# Fitting a minibinder to a PRD domain-containing protein

This site mixes nonpolar side chains with charged and hydrogen-bonding groups, so a binder must cover greasy surface without stranding polar atoms away from water. The target is a PRD domain-containing protein from Bacillales, and the binder has 69 residues, forming two helices joined by a loop. All structures and binding effects described here are computed predictions, and none has been measured.

Target sequence: MDKIELDERLALLQETEVITDKAVTVTVRTFERLARLLAKEDIVQGEMLFTHLSSAITRLERGEEIVGPSPEVLQQVKAAGYSDRTECEIAFIEQQYGNPLPDEEKNYLHLHYATVFQLNEGK

Starting binder: SDEVEKELKKELKKLGKALDKILREAAKEAAESGEGISEEDKARIRKLVQKEEKVEEAYMKELFKKADR

This is the structural model for those sequences.
């Protein structure tokens, strides 16, 4: 997913009221940071992370419940060794959002960021 | 297995295209009618996003299956 594809999907999700204006802002800033970090314009499987993030921020703004991932899947993903790097990215997202994220959402971000790092970092 | 991972990746690609198509159709209908997006269309979009999320979790499980605990 590149910036053009991201902007188009987010605009459609916003126009259909599936996501909020805040969700668009946080998600765009997160894409820009990650694209710089990876030194890539096209993030392999980026649509998974950014569609999830925009939906999750919207649900949090609307007071809706976030159900966390399977503990089994989370444990498998954390064994891959991306946790410390992912925590840096979560801190950035919390800063852009303006509030802490619940543990359930942080756990999903561990899944998503490990996937992106695994697929985009030369292997 | 590698075949399961490939099948899930294909499914994700199909769901992504289906989501983009539904979003474009809903936005076009709202623009033509001037009535905004129907609650039926919003519910349909949310269900498709949920389905995509479930397939994504299954894909991530397969991707990291070889990573020992």
């Amino acid at each position: 997913m590149d910036k053009i594809e991201l902007d188009e999907r987010l605009a459609l999700l916003q126009e259909t009221e599936v996501i909020t204006d805040k969700a668009v802002t946080v998600t765009v800033r997160t894409f820009e940071r990650l694209a710089r970090l990876l030194a890539k314009e096209d993030i392999v499987q980026g649509e998974m992370l950014f569609t999830h993030l925009s939906s999750a921020i919207t649900r949090l703004e609307r007071g809706e419940e976030i159900v966390g991932p399977s503990p089994e899947v989370l444990q498998q993903v954390k064994a891959a060794g991306y946790s410390d790097r992912t925590e840096c990215e979560i801190a950035f997202i919390e800063q852009q959002y303006g509030n802490p994220l619940p543990d359930e959402e942080k756990n999903y971000l561990h899944l998503h960021y490990a996937t992106v790092f695994q697929l985009n970092e030369g292997k | 297995s590698d075949e399961v991972e490939k099948e899930l990746k294909k499914e994700l690609k199909k769901l992504g295209k289906a989501l983009d198509k539904i979003l474009r159709e809903a936005a076009k209908e709202a623009a033509e009618s001037g009535e905004g997006i129907s609650e039926e269309d919003k519910a349909r979009i949310r269900k498709l996003v949920q389905k995509e999320e479930k397939v994504e979790e299954a894909y991530m499980k397969e991707l990291f299956k070889k990573a020992d605990r």

Each step is compared with the working design, the best one so far. Residues belong to the binder unless marked as the target's.

## Helix 2 and its surroundings

Q: What does Asp68→Asn do at the end of helix 2?

A: Predicted binding is improved, and Asn68 enters the working design. The aspartate has no steady partner, whereas asparagine hydrogen-bonds to the backbone of target Gln76. Its amide can donate a hydrogen bond as a carboxylate cannot, which probably explains the gain.

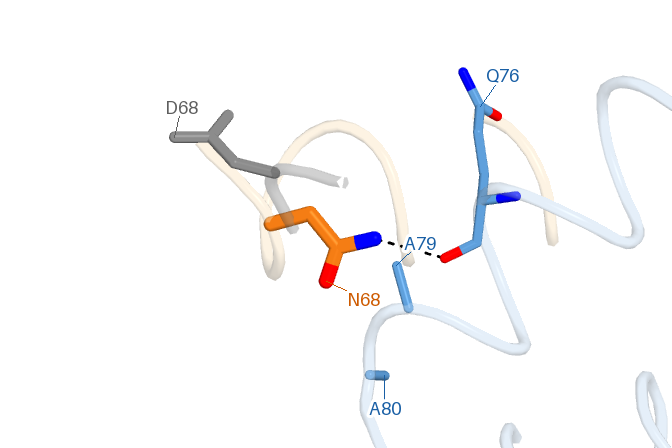
Asp68→Asn near target Gln76, Ala79 and Ala80, with the old binder overlaid on the new pose: old side chain gray, new orange, target residues blue. In every panel, a dashed line is a polar contact in that particular model; the text goes by what most predictions agree on, which may be fewer bonds.

Q: How does Ile45→Leu/Lys61→Gln fare?

A: The pair reduces predicted binding and is dropped. Leu45 keeps target Val18 but loses target Thr16. Gln61 trades a salt bridge with target Glu72 for a hydrogen bond to target Gln76. Either loss could be responsible.

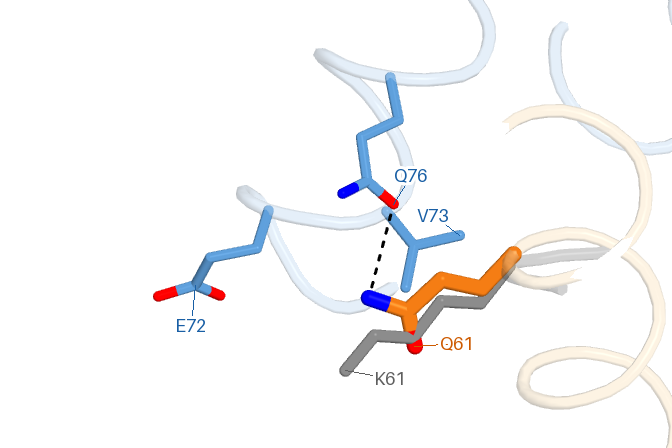
Lys61→Gln beside target Glu72, Val73 and Gln76.

Q: What follows from Ala67→Tyr?

A: Predicted binding is essentially unchanged, so alanine stays. Where alanine only grazes target Gln118, the ring rests on target Ala79 and Ala80. However, Asn68 loses its backbone hydrogen bond, perhaps cancelling the benefit.

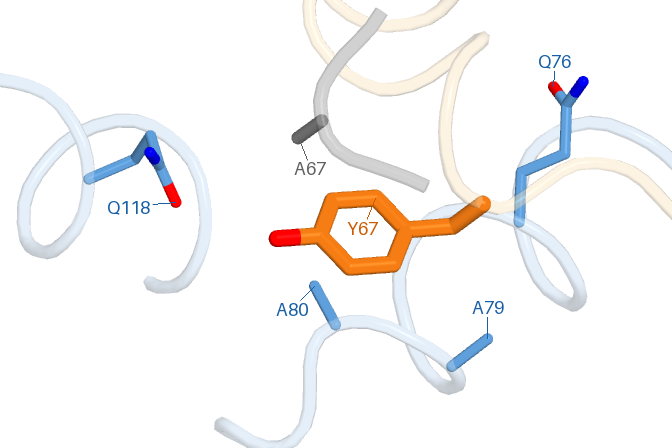
Ala67→Tyr near target Ala79, Ala80 and Gln118, with the old binder overlaid.

Q: What about Leu12→Tyr/Ala67→Ser?

A: Predicted binding is sharply reduced, and neither is kept. Leu12 hardly reaches target Met48, while tyrosine meets target Glu47 and Met48 and hydrogen-bonds to the latter's backbone. Ser67 remains marginal, and Lys42 stops packing against target Glu17. These contacts do not explain so large a drop.

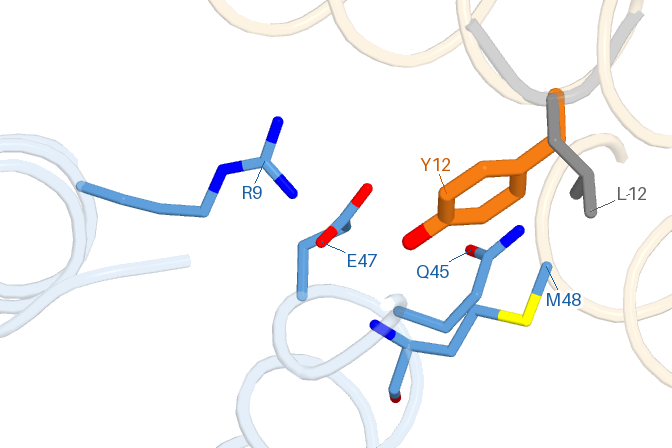
Leu12→Tyr beside target Glu47 and Met48.

Q: How does the design respond to Glu57→Asp/Leu63→Phe?

A: With predicted binding greatly reduced, both are discarded. Asp57 engages target Tyr108 but gives up glutamate's contacts with target Pro69, Val73 and the Ser70 backbone. Phe63 reaches target Gln118 as Phe64 loses it. The shorter acid may lack reach, though the added ring could also contribute.

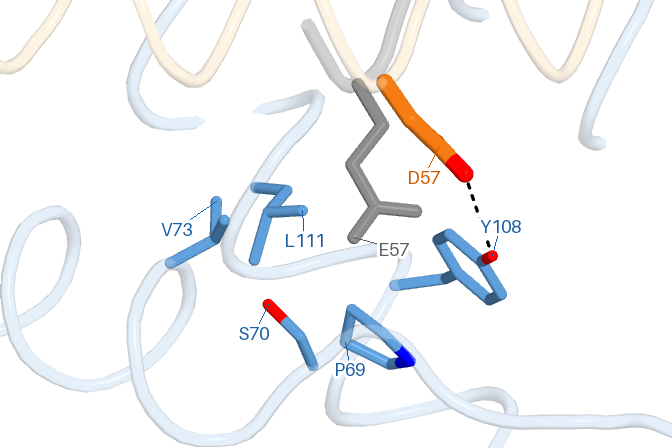
Glu57→Asp among target Pro69, Ser70, Val73 and Tyr108.

Q: What happens with Glu53→Asp/Lys61→Glu?

A: Predicted binding is strongly reduced, and the working design stands. Salt bridges from Glu53 to target Arg59 and from Lys61 to target Glu72 disappear. Shortening one acid and placing another near a target acid are both plausible costs.

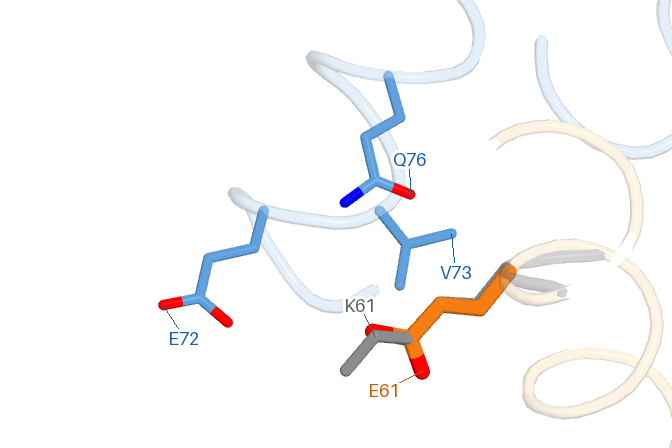
Lys61→Glu beside target Glu72 and Val73.

Q: Does Tyr59→Phe make a difference?

A: It leaves predicted binding about the same and is not adopted. Both rings lie against target Met48, and phenylalanine adds target Leu119. The hydroxyl appears to matter little.

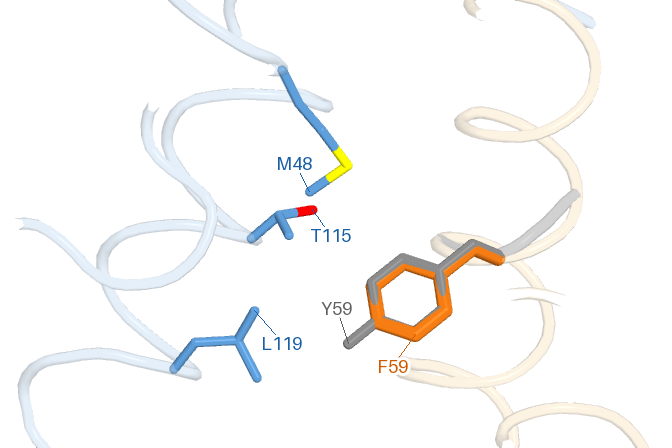
Tyr59→Phe near target Met48 and Leu119.

## Helix 1 and the connecting loop

Q: What comes of Ala26→Ile/Ile37→Val?

A: Predicted binding is improved, and both carry forward. On helix 1, Ile26 settles against target Thr16, which alanine scarcely reaches, while the smaller Val37 maintains the loop's contact there. A snugger fit around the threonine is plausible, but neither replacement can be credited alone.

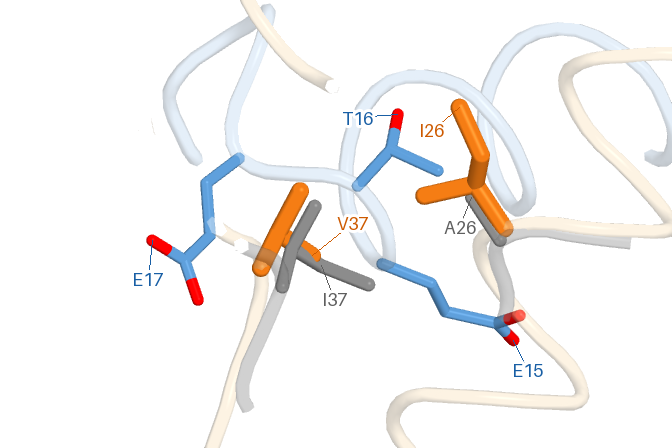
Ala26→Ile/Ile37→Val around target Glu15, Thr16 and Glu17.

Q: And Gly16→Asp/Gly36→Glu?

A: This pair improves predicted binding and joins the working design. Asp16 turns glycine's faint contact with target Arg9 into a salt bridge and lies against target Glu47 and Met48. Glu36, like the glycine before it, only brushes target Glu17. The bridge may outweigh repulsion from target Glu47, although removing glycines could also stiffen the binder.

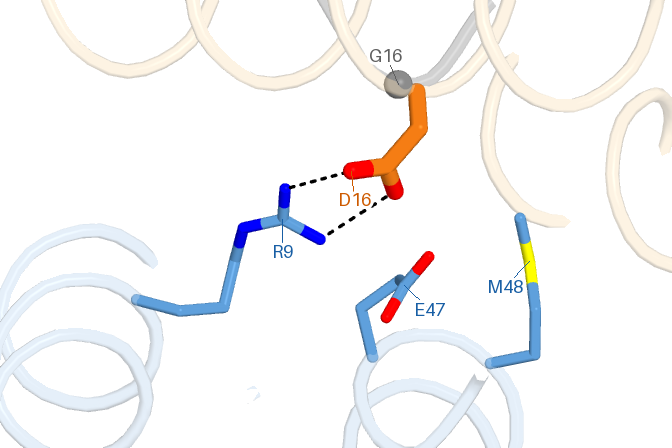
Gly16→Asp among target Arg9, Glu47 and Met48.

## The target helix from Glu72 to Ala80

Q: What does Ala67→Tyr do in this updated design?

A: Predicted binding is again little changed, and Ala67 remains. The ring covers target Ala79 and Ala80 while Asn68 loses its hydrogen bond to target Gln76, suggesting the same trade as before.

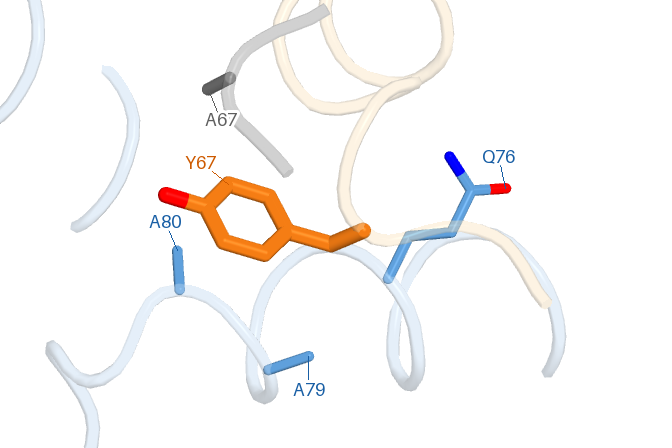
Ala67→Tyr near target Gln76, Ala79 and Ala80, with the old binder overlaid.

Q: How does Lys61→Arg compare?

A: Predicted binding is practically unchanged, so lysine stays. Both cations pair with target Glu72 and lean on target Val73, apparently doing the same job.

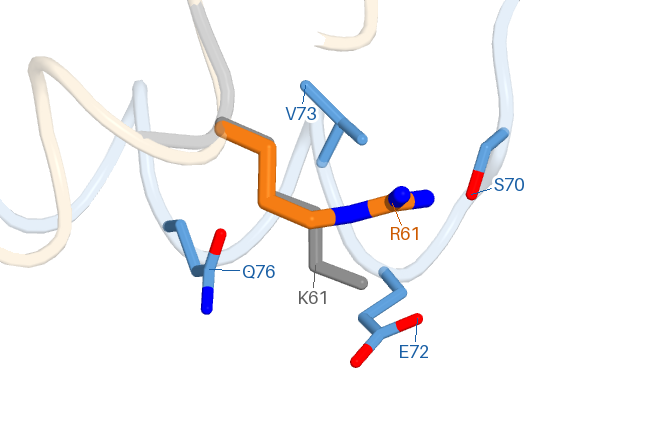
Lys61→Arg beside target Glu72 and Val73.

Q: What is the effect of Ala27→Leu/Lys61→Tyr?

A: Predicted binding is improved, and both are retained. Leu27 fills out alanine's slight contacts with target Leu12, Glu15 and Thr16, although Ile26 loses that threonine. Tyr61 replaces the salt bridge to target Glu72 with a hydrogen bond and lies along target Glu72, Val73 and Gln76. Broader packing at either site could account for the gain.

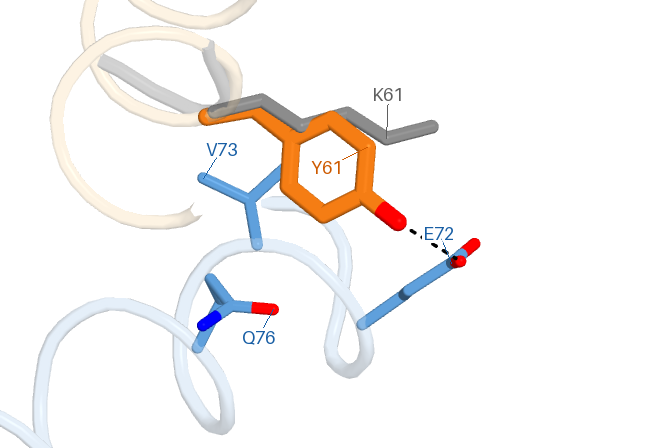
Lys61→Tyr beside target Glu72, Val73 and Gln76.

## The nonpolar contacts

Q: Where does Leu23→Met/Glu52→Phe lead?

A: Predicted binding stays roughly level, and neither is taken up. Met23 touches target Leu12 and Leu13 just as leucine does. Phe52 extends beyond target Met48 to target Glu47 and Thr51, but binder Leu12 and Asp16 lose that methionine, so packing may simply be redistributed.

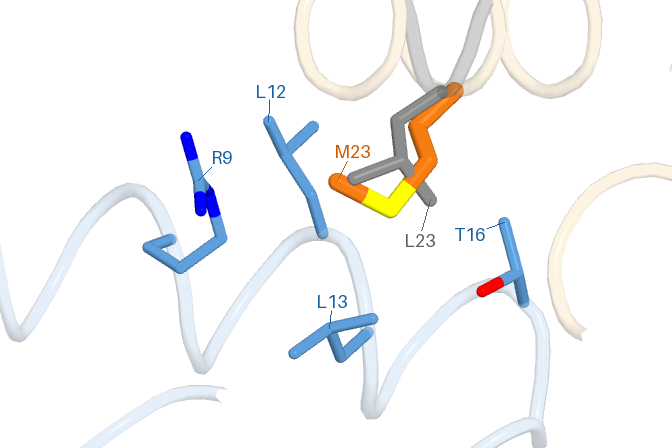
Leu23→Met near target Leu12 and Leu13.

Q: What results from Asp20→Leu/Phe64→Leu?

A: Predicted binding is nearly unchanged, and the pair is set aside. Position 20 stays peripheral. Leu64 holds target Val77 and Ala114 but loses the ring's wider contacts, including target Ala80, Tyr82 and Gln118. Why this costs so little is unclear, though Asp16 also moves out of range of the like charge on target Glu47.

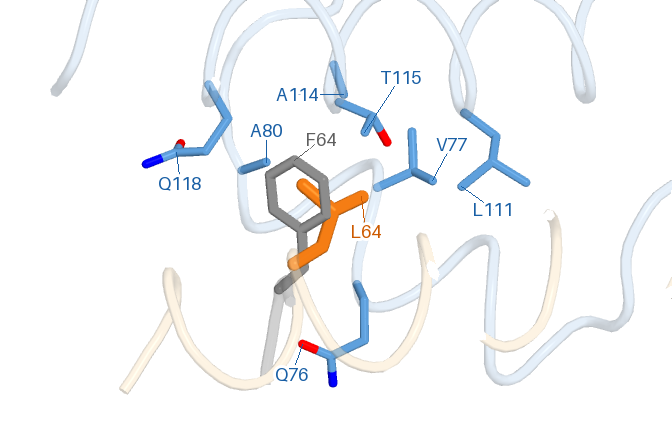
Phe64→Leu among target Val77, Ala80, Ala114 and Gln118.

Q: How does Val37→Phe play out in the loop?

A: Predicted binding is sharply reduced, so valine stays. The ring keeps target Thr16 and adds target Glu15, so its contacts alone do not explain the drop. Since isoleucine and valine both fit here, aromatic bulk may strain the loop.

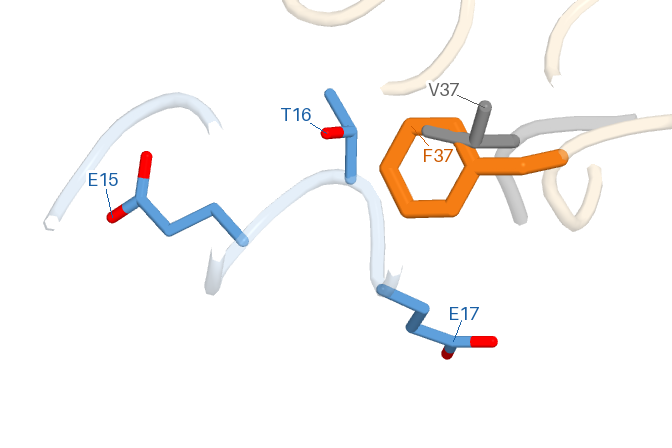
Val37→Phe near target Glu15, Thr16 and Glu17.

Q: Does Leu23→Ile/Leu63→Ile matter?

A: Predicted binding is effectively unchanged, and the leucines remain. Position 23 still meets target Leu12 and Leu13, and position 63 still meets target Leu119. These patches seem to accept either branching pattern.

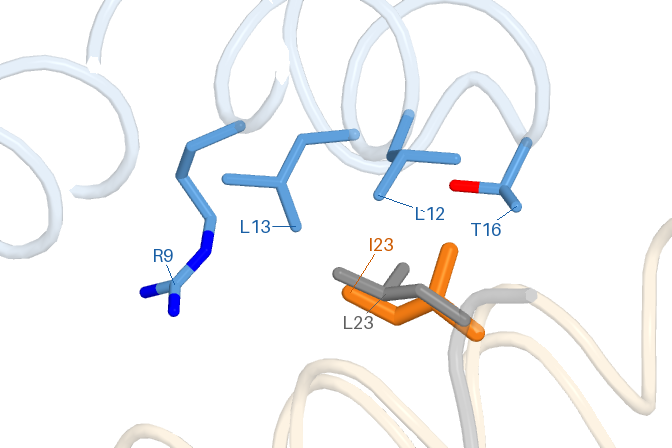
Leu23→Ile near target Leu12 and Leu13.

## Charged contacts and the periphery

Q: What does Leu27→Lys/Glu57→Arg bring?

A: It reduces predicted binding and is dropped. Lys27 gains a salt bridge with target Glu15 but loses target Thr16. Arg57 only skims the surface, forfeiting hydrogen bonds to target Tyr108 and the target Ser70 backbone. As with Asp57, losing that backbone bond may matter, though neither replacement is tested alone.

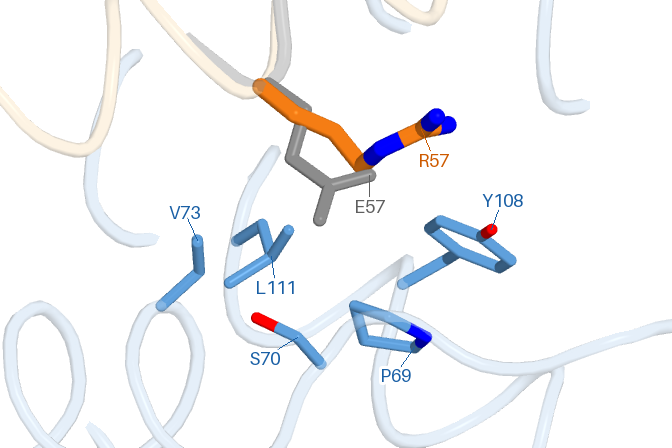
Glu57→Arg among target Pro69, Ser70, Val73 and Tyr108.

Q: How does Val37→Ala/Lys42→Glu turn out?

A: Predicted binding is reduced, and neither carries forward. Ala37 hardly reaches target Thr16, and reversing the charge at position 42 removes the salt bridge with target Glu17. Lost packing, lost charge pairing or both may be to blame.

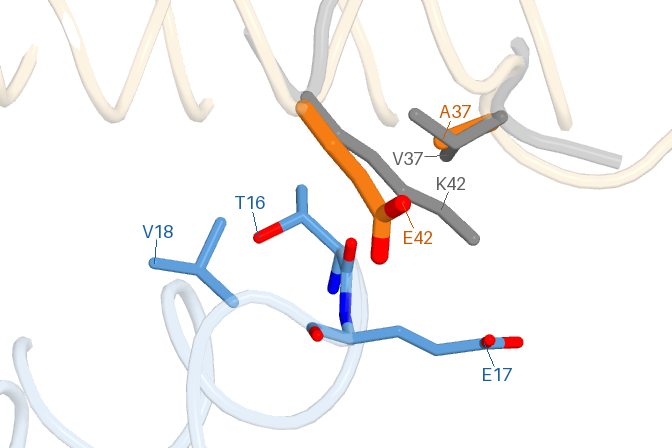
Val37→Ala/Lys42→Glu near target Thr16, Glu17 and Val18.

Q: What does Val4→Leu do near the start of helix 1?

A: Predicted binding is about unchanged, and Val4 stays. Neither side chain makes lasting contact with the target, which likely explains the result.

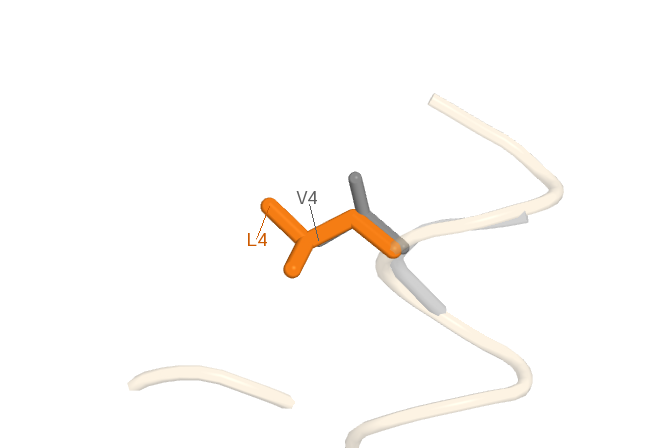
Val4→Leu, with no target residue close enough to draw.

## The whole interface

The best design carries Gly16→Asp/Ala26→Ile/Ala27→Leu/Gly36→Glu/Ile37→Val/Lys61→Tyr/Asp68→Asn. Its predicted binding is greatly improved over the start, and its interface is modelled with confidence.

Final binder: SDEVEKELKKELKKLDKALDKILREILKEAAESGEEVSEEDKARIRKLVQKEEKVEEAYMYELFKKANR

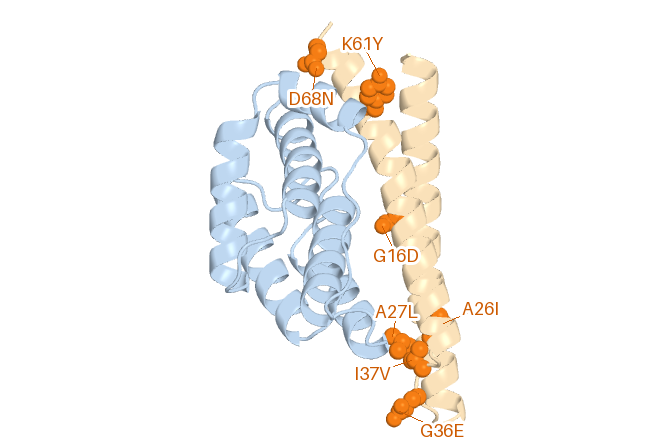
The final complex, with the target pale blue, the binder pale orange and side chains that differ from the start as orange spheres.

Along helix 1, the predictions favor aliphatic side chains at 23 and 27 against the target's Leu12–Thr16 stretch, and an aspartate at 16 facing target Arg9. In the loop, position 37 suits a modest branched side chain against target Thr16.

Along helix 2, they favor Lys42 opposite target Glu17, Ile45 against target Thr16 and Val18, and a glutamate at 57 that reaches the target Ser70 backbone. Position 61 suits a side chain that covers target Val73 while bonding to target Glu72, as tyrosine, lysine and arginine do. Met60, Leu63 and Phe64 supply nonpolar packing, and an amide at 68 bonds to the target Gln76 backbone. Many of these preferences rest on paired replacements and remain tentative.

The predictions argue against phenylalanine at 37 and, less directly, against tyrosine at 12, shorter acids at 53 and 57, and charge reversals at 42, 57 and 61. Extra contact alone often fails to improve predicted binding, especially when a neighbor loses its partner in exchange.